# Shaping a minibinder against a flavodoxin-like protein

A tryptophan in a loop is the landmark of this site on the target, a flavodoxin-like domain-containing protein from Sutterellaceae. The site also offers methionines, valines and several charged side chains to a 69-residue minibinder. All structures and outcomes here are computed predictions, untested by experiment.

Target sequence: MTDTRPVLVAYSSGTGNTEAVARAIAASIPGSVLRKASEAGDLSAYRLVLLGFWIDMGVMSADAKAVMVRASGTPLALFGTMGGDPTSPRFQSFLERVRGEAAASGADLLGIRMWRGRVSDDVVRMMQEAGMMTPEVEARLKASASHPDQTDLSEAGTWAAGILSSQRTPIPD

Starting binder: MKKNMTVREFIREFVILIALDEEPSEELLEVLSQFSDEDVEWIEEVLEAAEYMFWNNDPEVFRKILSRR

Backbone model:
């Protein structure tokens, strides 16, 4: 037996999208602790931190970033949600910046994964008011309304299991 | 093929492409040469704000930047 400390699943409290993913991840890890990022407390209490963020003004949400910057020497994995396509080339530049910030903080970054989240009614209304809503755009934005869906949440659990497997020794139940 | 569009028409076409996660055609990109440096700067600000809007589900920056003109 090498490390009996629990896994922390911490999430930024900005939108419900990232919270849904965090809850699915925590449910997939017996004995994990689920906290809002602002309530994460002493990171040395955990053998691994899974930190959920959303993108605020082009950067990681502030309460999640506050946890990341004090994760020096802590095994850390990042997850999040966004309204657009997380596989797009435009988003990859953002991910490279996040990786750079984690490295500068001294965190042991094990991975980053994003899922599509629900597009808000405010965005739909803004597109309408600006005269930019076409039938094709409307269909695309409405298709995201069910996200994160059950497939996304199952994938989040699988992803978290992969992060845990990259650790040396699994936690006993 | 549209070579004589206004700045606002260009922004509309490009924001629609962003919403659909599609790339602009070479023809659309050539339209940029018709605009002043000041117009191009505003276009870039609007398009960046549009990406932010879709990434974060928050249209407020986009609304503010777009309303500037």

At the start, the binder's helix 1 lies against target M132 and V137, helix 3 meets target I55, M82 and R90, and helix 4 covers target M126. Each candidate makes one mutation in the running best, initially the starting binder, and is compared with it.

## Candidate 1: F14->M

Binder F14, in helix 1, has no steady contact with the target. What does a flexible methionine do here?

Result: Little change is expected, and F14 stays. Methionine finds no steady partner either, suggesting that this position lies outside the interface.

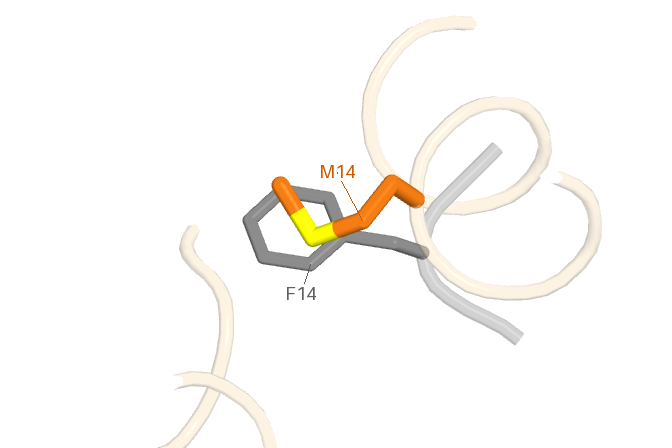
F14->M, with the old side chain gray and the new one orange; target residues, blue in close-ups, are too distant to be drawn. The close-ups each come from a single predicted structure, whose polar contacts are dashed; a bond that most other predictions lack is treated as absent in the text.

## Candidate 2: R12->V

In helix 1, binder R12 hydrogen-bonds to the backbone of target G131 and rests against M132. How does valine compare?

Result: The swap looks neutral and is not kept. Valine retains target M132 but loses the hydrogen bond. New contacts may compensate: binder R8 bonds to the backbone of target A130, and binder I16 reaches target M132.

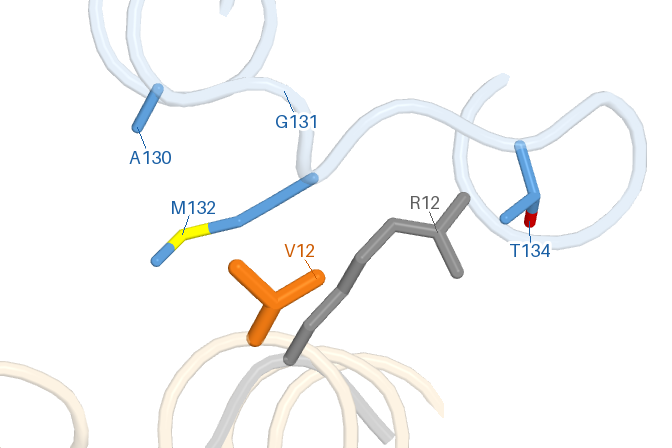
R12->V beside target A130, G131, M132 and T134.

## Candidate 3: D58->W

Binder D58, in the loop before helix 4, only grazes target V123. What happens with a much larger tryptophan?

Result: This is expected to hurt badly, so D58 remains. The binder cannot be placed reliably, leaving no contacts to explain why. Perhaps the loop needs aspartate for its shape or lacks room for the ring.

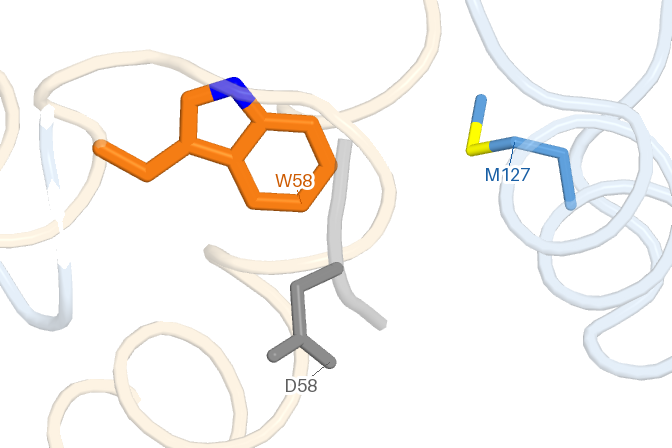
D58->W laid onto the earlier design's pose, with target M127.

## Candidate 4: L20->K

Binder L20, in helix 1, sits against target E136 and V137, and its backbone hydrogen-bonds to target R140. How does positively charged lysine fare?

Result: Lysine is expected to hurt greatly and is dropped. No dependable binding arrangement emerges. Although target E136 offers an opposite charge, leucine's nonpolar packing probably matters more.

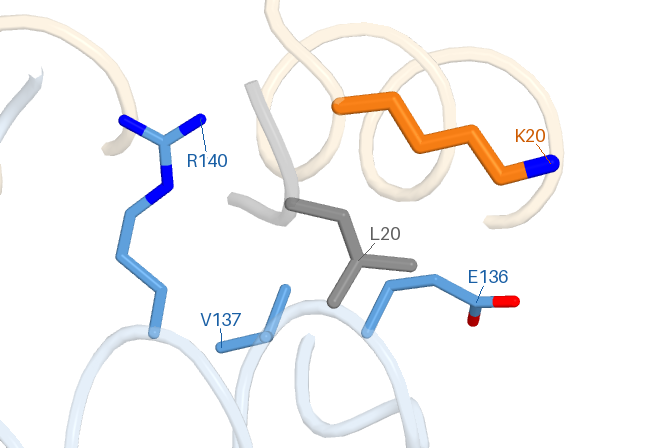
L20->K with target E136, V137 and R140.

## Candidate 5: L20->H

The same binder leucine, touching target E136 and V137, now becomes histidine. What does a polar ring do in its place?

Result: It too is expected to hurt severely, and L20 stays. The binder's placement is again uncertain. Both replacements are more polar than leucine, which suggests that the surface around target V137 prefers a hydrophobic partner.

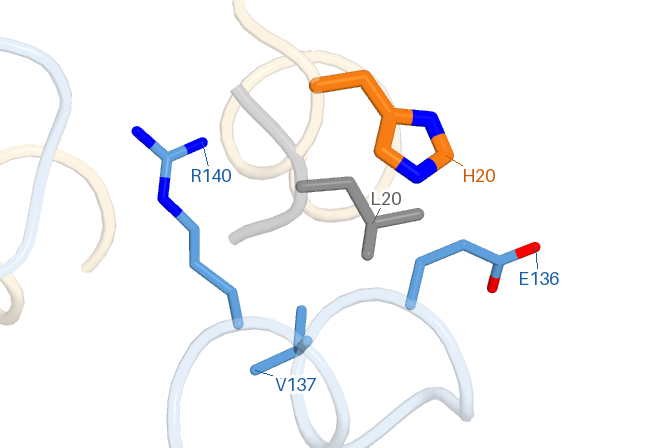
L20->H with target E136, V137 and R140.

## Candidate 6: L66->I

From helix 4, binder L66 brushes target M126, A130 and M132. Does isoleucine's different branching matter?

Result: No real difference is expected, and L66 is retained. Isoleucine only skims target M132. Elsewhere, binder I16 gains contact with that methionine and binder D21 forms a salt bridge with target R116, without evident benefit.

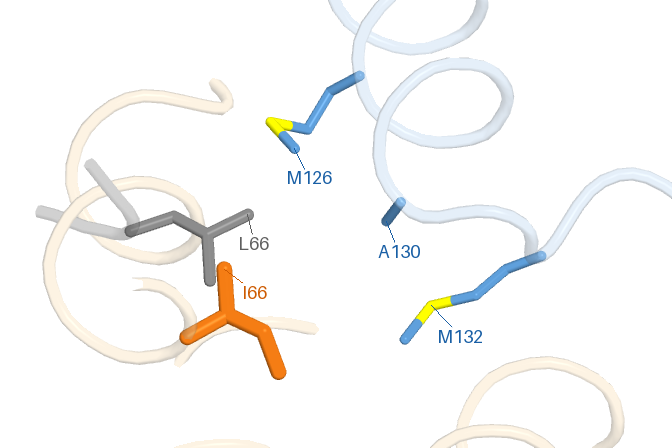
L66->I near target M126, A130 and M132.

## Candidate 7: F54->L

Binder F54, in helix 3, presses against target V123 and M127 and shares a backbone-to-backbone hydrogen bond with target G83. What follows when leucine replaces it?

Result: The prediction is about level, so F54 stays. Leucine makes only faint contact with target G83, G84 and V123. The contacts do not explain why this looser fit is tolerated.

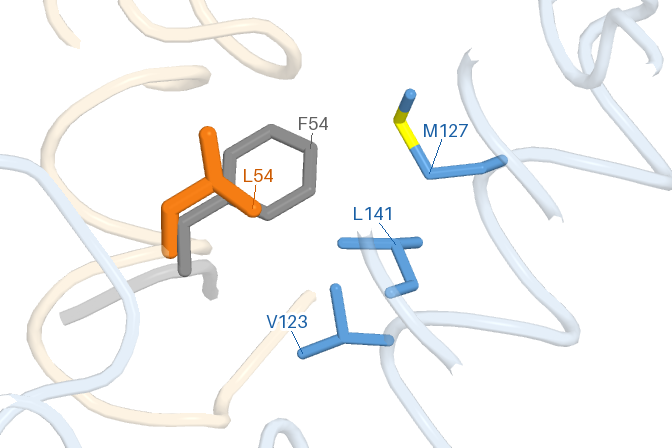
F54->L among target V123, M127 and L141.

## Candidate 8: R63->A

In helix 4, binder R63 lies on target M126 and forms a salt bridge with E129. What does trimming it to alanine do?

Result: It is expected neither to help nor to hurt, and is set aside. Alanine still touches target M126. The lost salt bridge seems to contribute little, as is common where water competes for the charges.

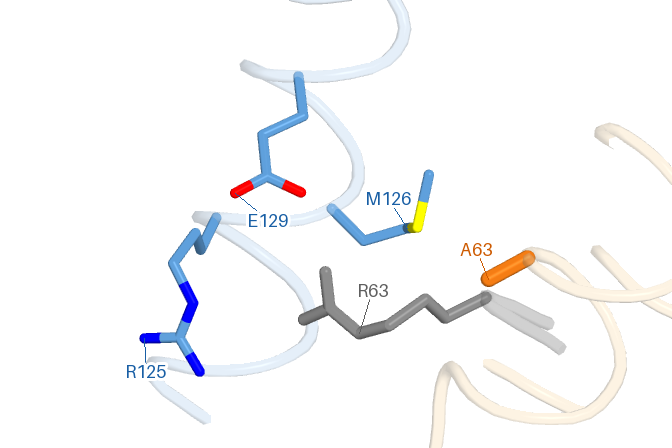
R63->A beside target R125, M126 and E129.

## Candidate 9: E51->K

Binder E51, in helix 3, leans on target R90 and pairs with its charge. How does a reversal to lysine turn out?

Result: Essentially no change is expected, and E51 remains. Lysine has no steady target contact, and binder N56 loses its packing against target I55. The long side chain may avoid repulsion by swinging away from target R90.

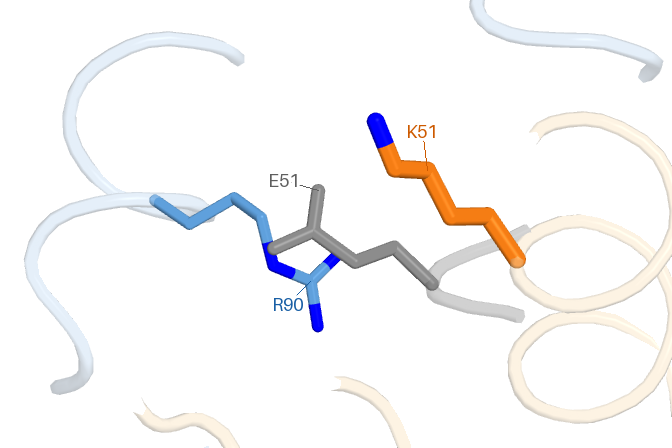
E51->K with target R90.

## Candidate 10: R63->Q

Binder R63, with its packing on target M126 and salt bridge to E129, becomes glutamine. What is the effect of an uncharged amide?

Result: The outlook is much the same, and R63 stays. Like alanine, glutamine keeps target M126 and gives up the bridge, further evidence that this charge pair is optional.

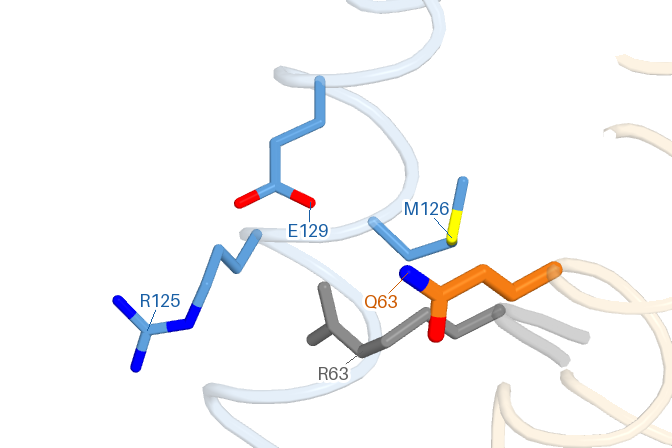
R63->Q beside target R125, M126 and E129.

## Candidate 11: E22->R

Binder E22, in the loop after helix 1, sits close to target E136, another negative residue. What comes of switching to arginine?

Result: The mutation is expected to help and enters the running best. R22 forms a salt bridge with target E136. Binder I16 also gains target M132, and binder N57 adds a hydrogen bond to target S120, while binder N56 loses its packing on target I55. Replacing repulsion with attraction may contribute, but so may these wider shifts.

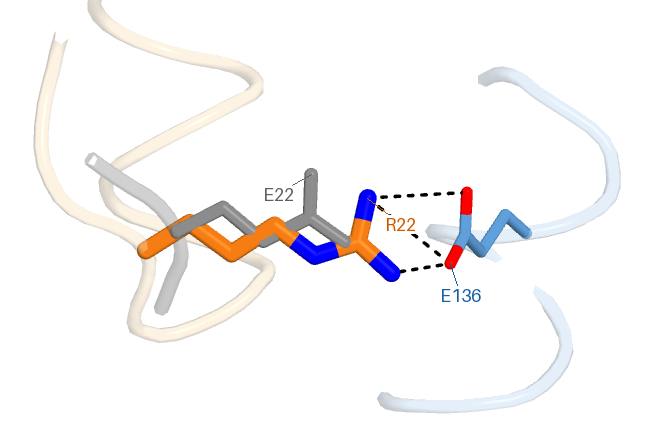
E22->R with target E136.

## Candidate 12: E51->D

Binder E51 still lies against target R90 in a salt bridge. How does aspartate, with the same charge and one carbon fewer, compare?

Result: Shortening is expected to hurt, so E51 is kept. The bridge survives, but the packing on target R90 goes, and binder Y52 shifts from target G58 to W54. Since lysine loses both contacts harmlessly in the earlier design, lost packing alone is an unlikely cause. Holding the bridge with a shorter side chain may instead tug helix 3 out of position.

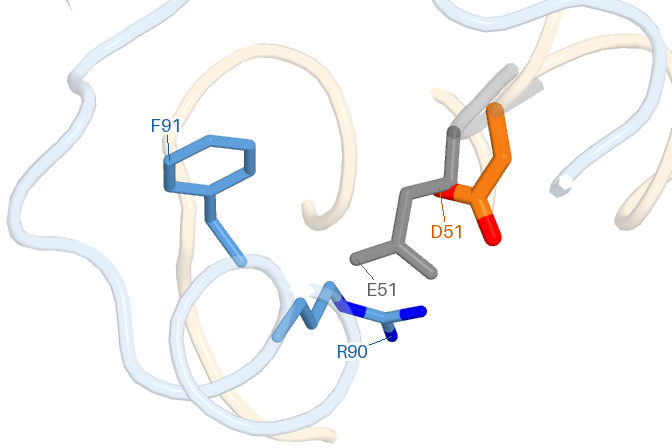
E51->D near target R90 and F91.

## Candidate 13: N56->S

At the end of helix 3, binder N56 now only lightly touches the target loop of W54, I55, D56 and M57. What does the smaller serine do?

Result: Serine is expected to help, and it is carried forward with R22. It settles against target W54. Binder N57 trades a hydrogen bond to target S120 for one to T15, and binder R63 regains its bridge to target E129. A smaller side chain probably lets this helix end sit more comfortably against the loop.

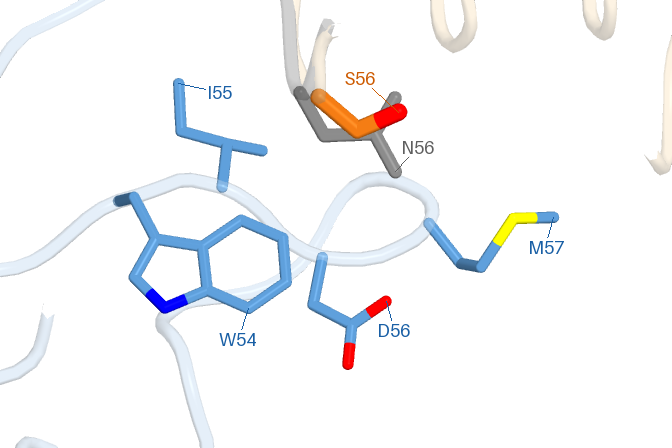
N56->S with target W54, I55, D56 and M57.

## Candidate 14: E23->Q

Binder E23, in the loop after helix 1, has no lasting target contact. Does it matter if neutral glutamine takes over?

Result: This change is expected to help and joins the running best. Q23 just grazes target D85, too little contact to explain the gain. Removing a negative charge near that aspartate plausibly eases repulsion, which acts without direct contact.

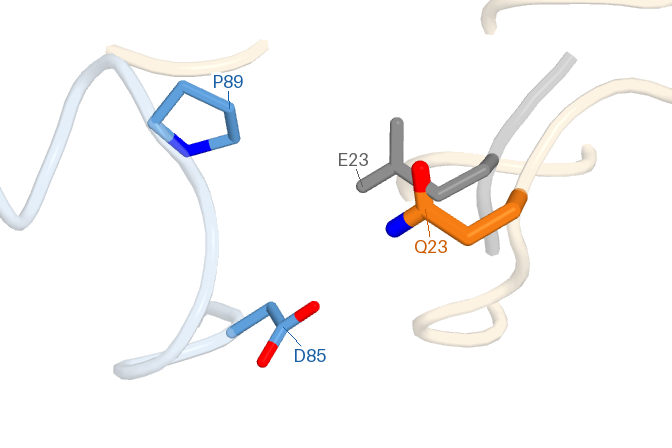
E23->Q near target D85 and P89.

## Candidate 15: R22->E

Binder R22 forms a salt bridge with target E136. What happens if the original glutamate returns, now alongside S56 and Q23?

Result: The reversal is expected to make little difference, and R22 stays. Glutamate again sits near the like charge of target E136. Arginine's earlier advantage thus appears to depend on context, perhaps because Q23 has already made the binder loop less negative.

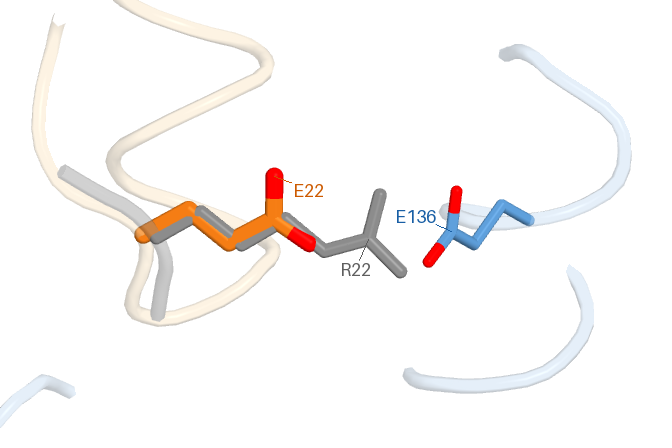
R22->E with target E136.

## Candidate 16: D21->E

In the same loop, binder D21 touches target D85 and forms salt bridges with R116 and R140. What does glutamate's extra reach do?

Result: The two come out about even, and D21 remains. Glutamate keeps both bridges and adds packing against target G84 and R140. These gains may be offset by its charge approaching target D85 and by binder L20 losing its backbone bond to target R140.

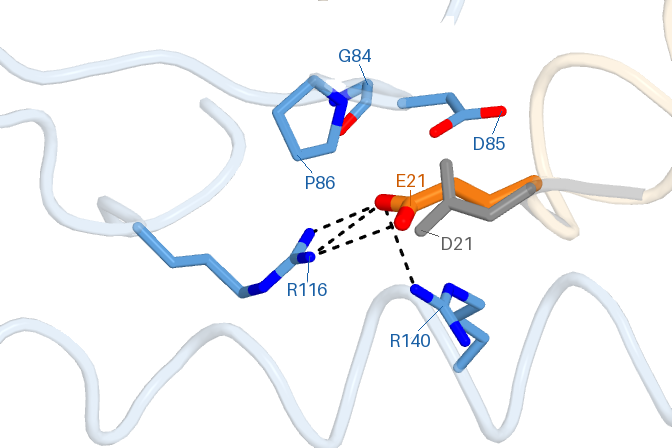
D21->E among target G84, D85, P86, R116 and R140.

## Candidate 17: P59->V

Binder P59 begins helix 4, nestled against target D122, V123 and M126. How does the similarly sized valine fare?

Result: Valine is expected to hurt a great deal and is discarded. With no trustworthy placement, there are no contacts to interpret. Proline's ring restricts the backbone, so it may hold the turn into helix 4 in a shape that suits the target.

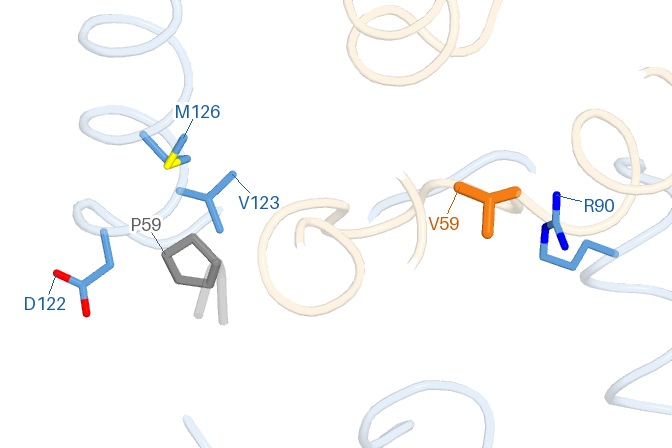
P59->V laid onto the earlier design's pose, with target R90, D122, V123 and M126.

## Candidate 18: S56->L

Binder S56 rests against target W54 at the end of helix 3. What does a larger, hydrophobic leucine bring?

Result: The mutation is expected to hurt sharply, so S56 stays. Leucine meets target I55 and D56 instead. The backbone of binder R22 gains a hydrogen bond to target R90, while binder I16, D21 and E48 lose contacts with target V137, R116 and R90, respectively. Such scattered changes suggest that the added bulk displaces the whole binder.

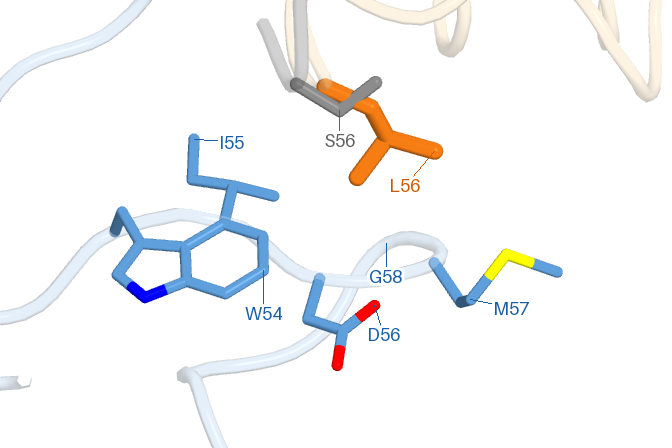
S56->L with target W54, I55, D56, M57 and G58.

## The final design: E22->R/E23->Q/N56->S

The overall best is candidate 14, which carries these three mutations. It is predicted to be far better than the starting binder, and its interface is modelled with confidence.

Final binder: MKKNMTVREFIREFVILIALDRQPSEELLEVLSQFSDEDVEWIEEVLEAAEYMFWSNDPEVFRKILSRR

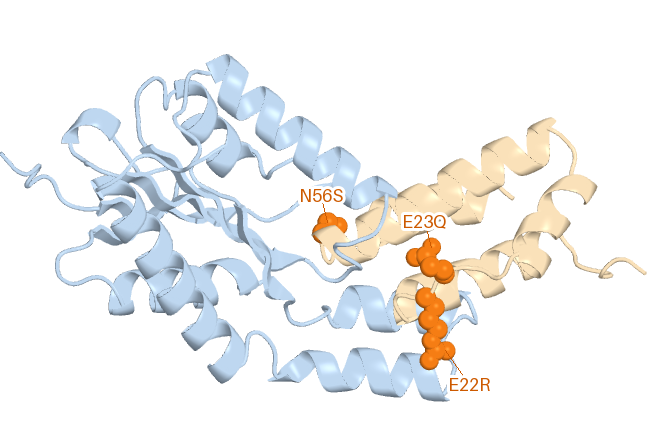
The final complex, with the target pale blue, the binder pale orange and the side chains changed by E22->R/E23->Q/N56->S as orange spheres.

## What this target wants from a binder

The predictions favor hydrophobic side chains along helix 1, where binder V15, I16, A19 and L20 cover the patch around target M127, M132 and V137. Binder W55 lies among target I55, M82, F91 and F94, while binder N57 hydrogen-bonds to target T15 and the backbone of R118 and S120. Of these binder positions, only 20 is tested by mutation; the others' roles rest on modelled contacts.

Where helix 3 turns into helix 4, the predictions favor a small serine at binder position 56, facing target W54, with aspartate retained at 58 and proline at 59. They also prefer a less acidic loop after helix 1: neutral glutamine at 23 and, depending on context, arginine at 22. Salt bridges from binder positions 51 and 63 appear dispensable.

The changes to avoid in the binder, on these predictions, are lysine or histidine at 20, aspartate at 51, bulky side chains at 56 or 58, and valine in place of P59.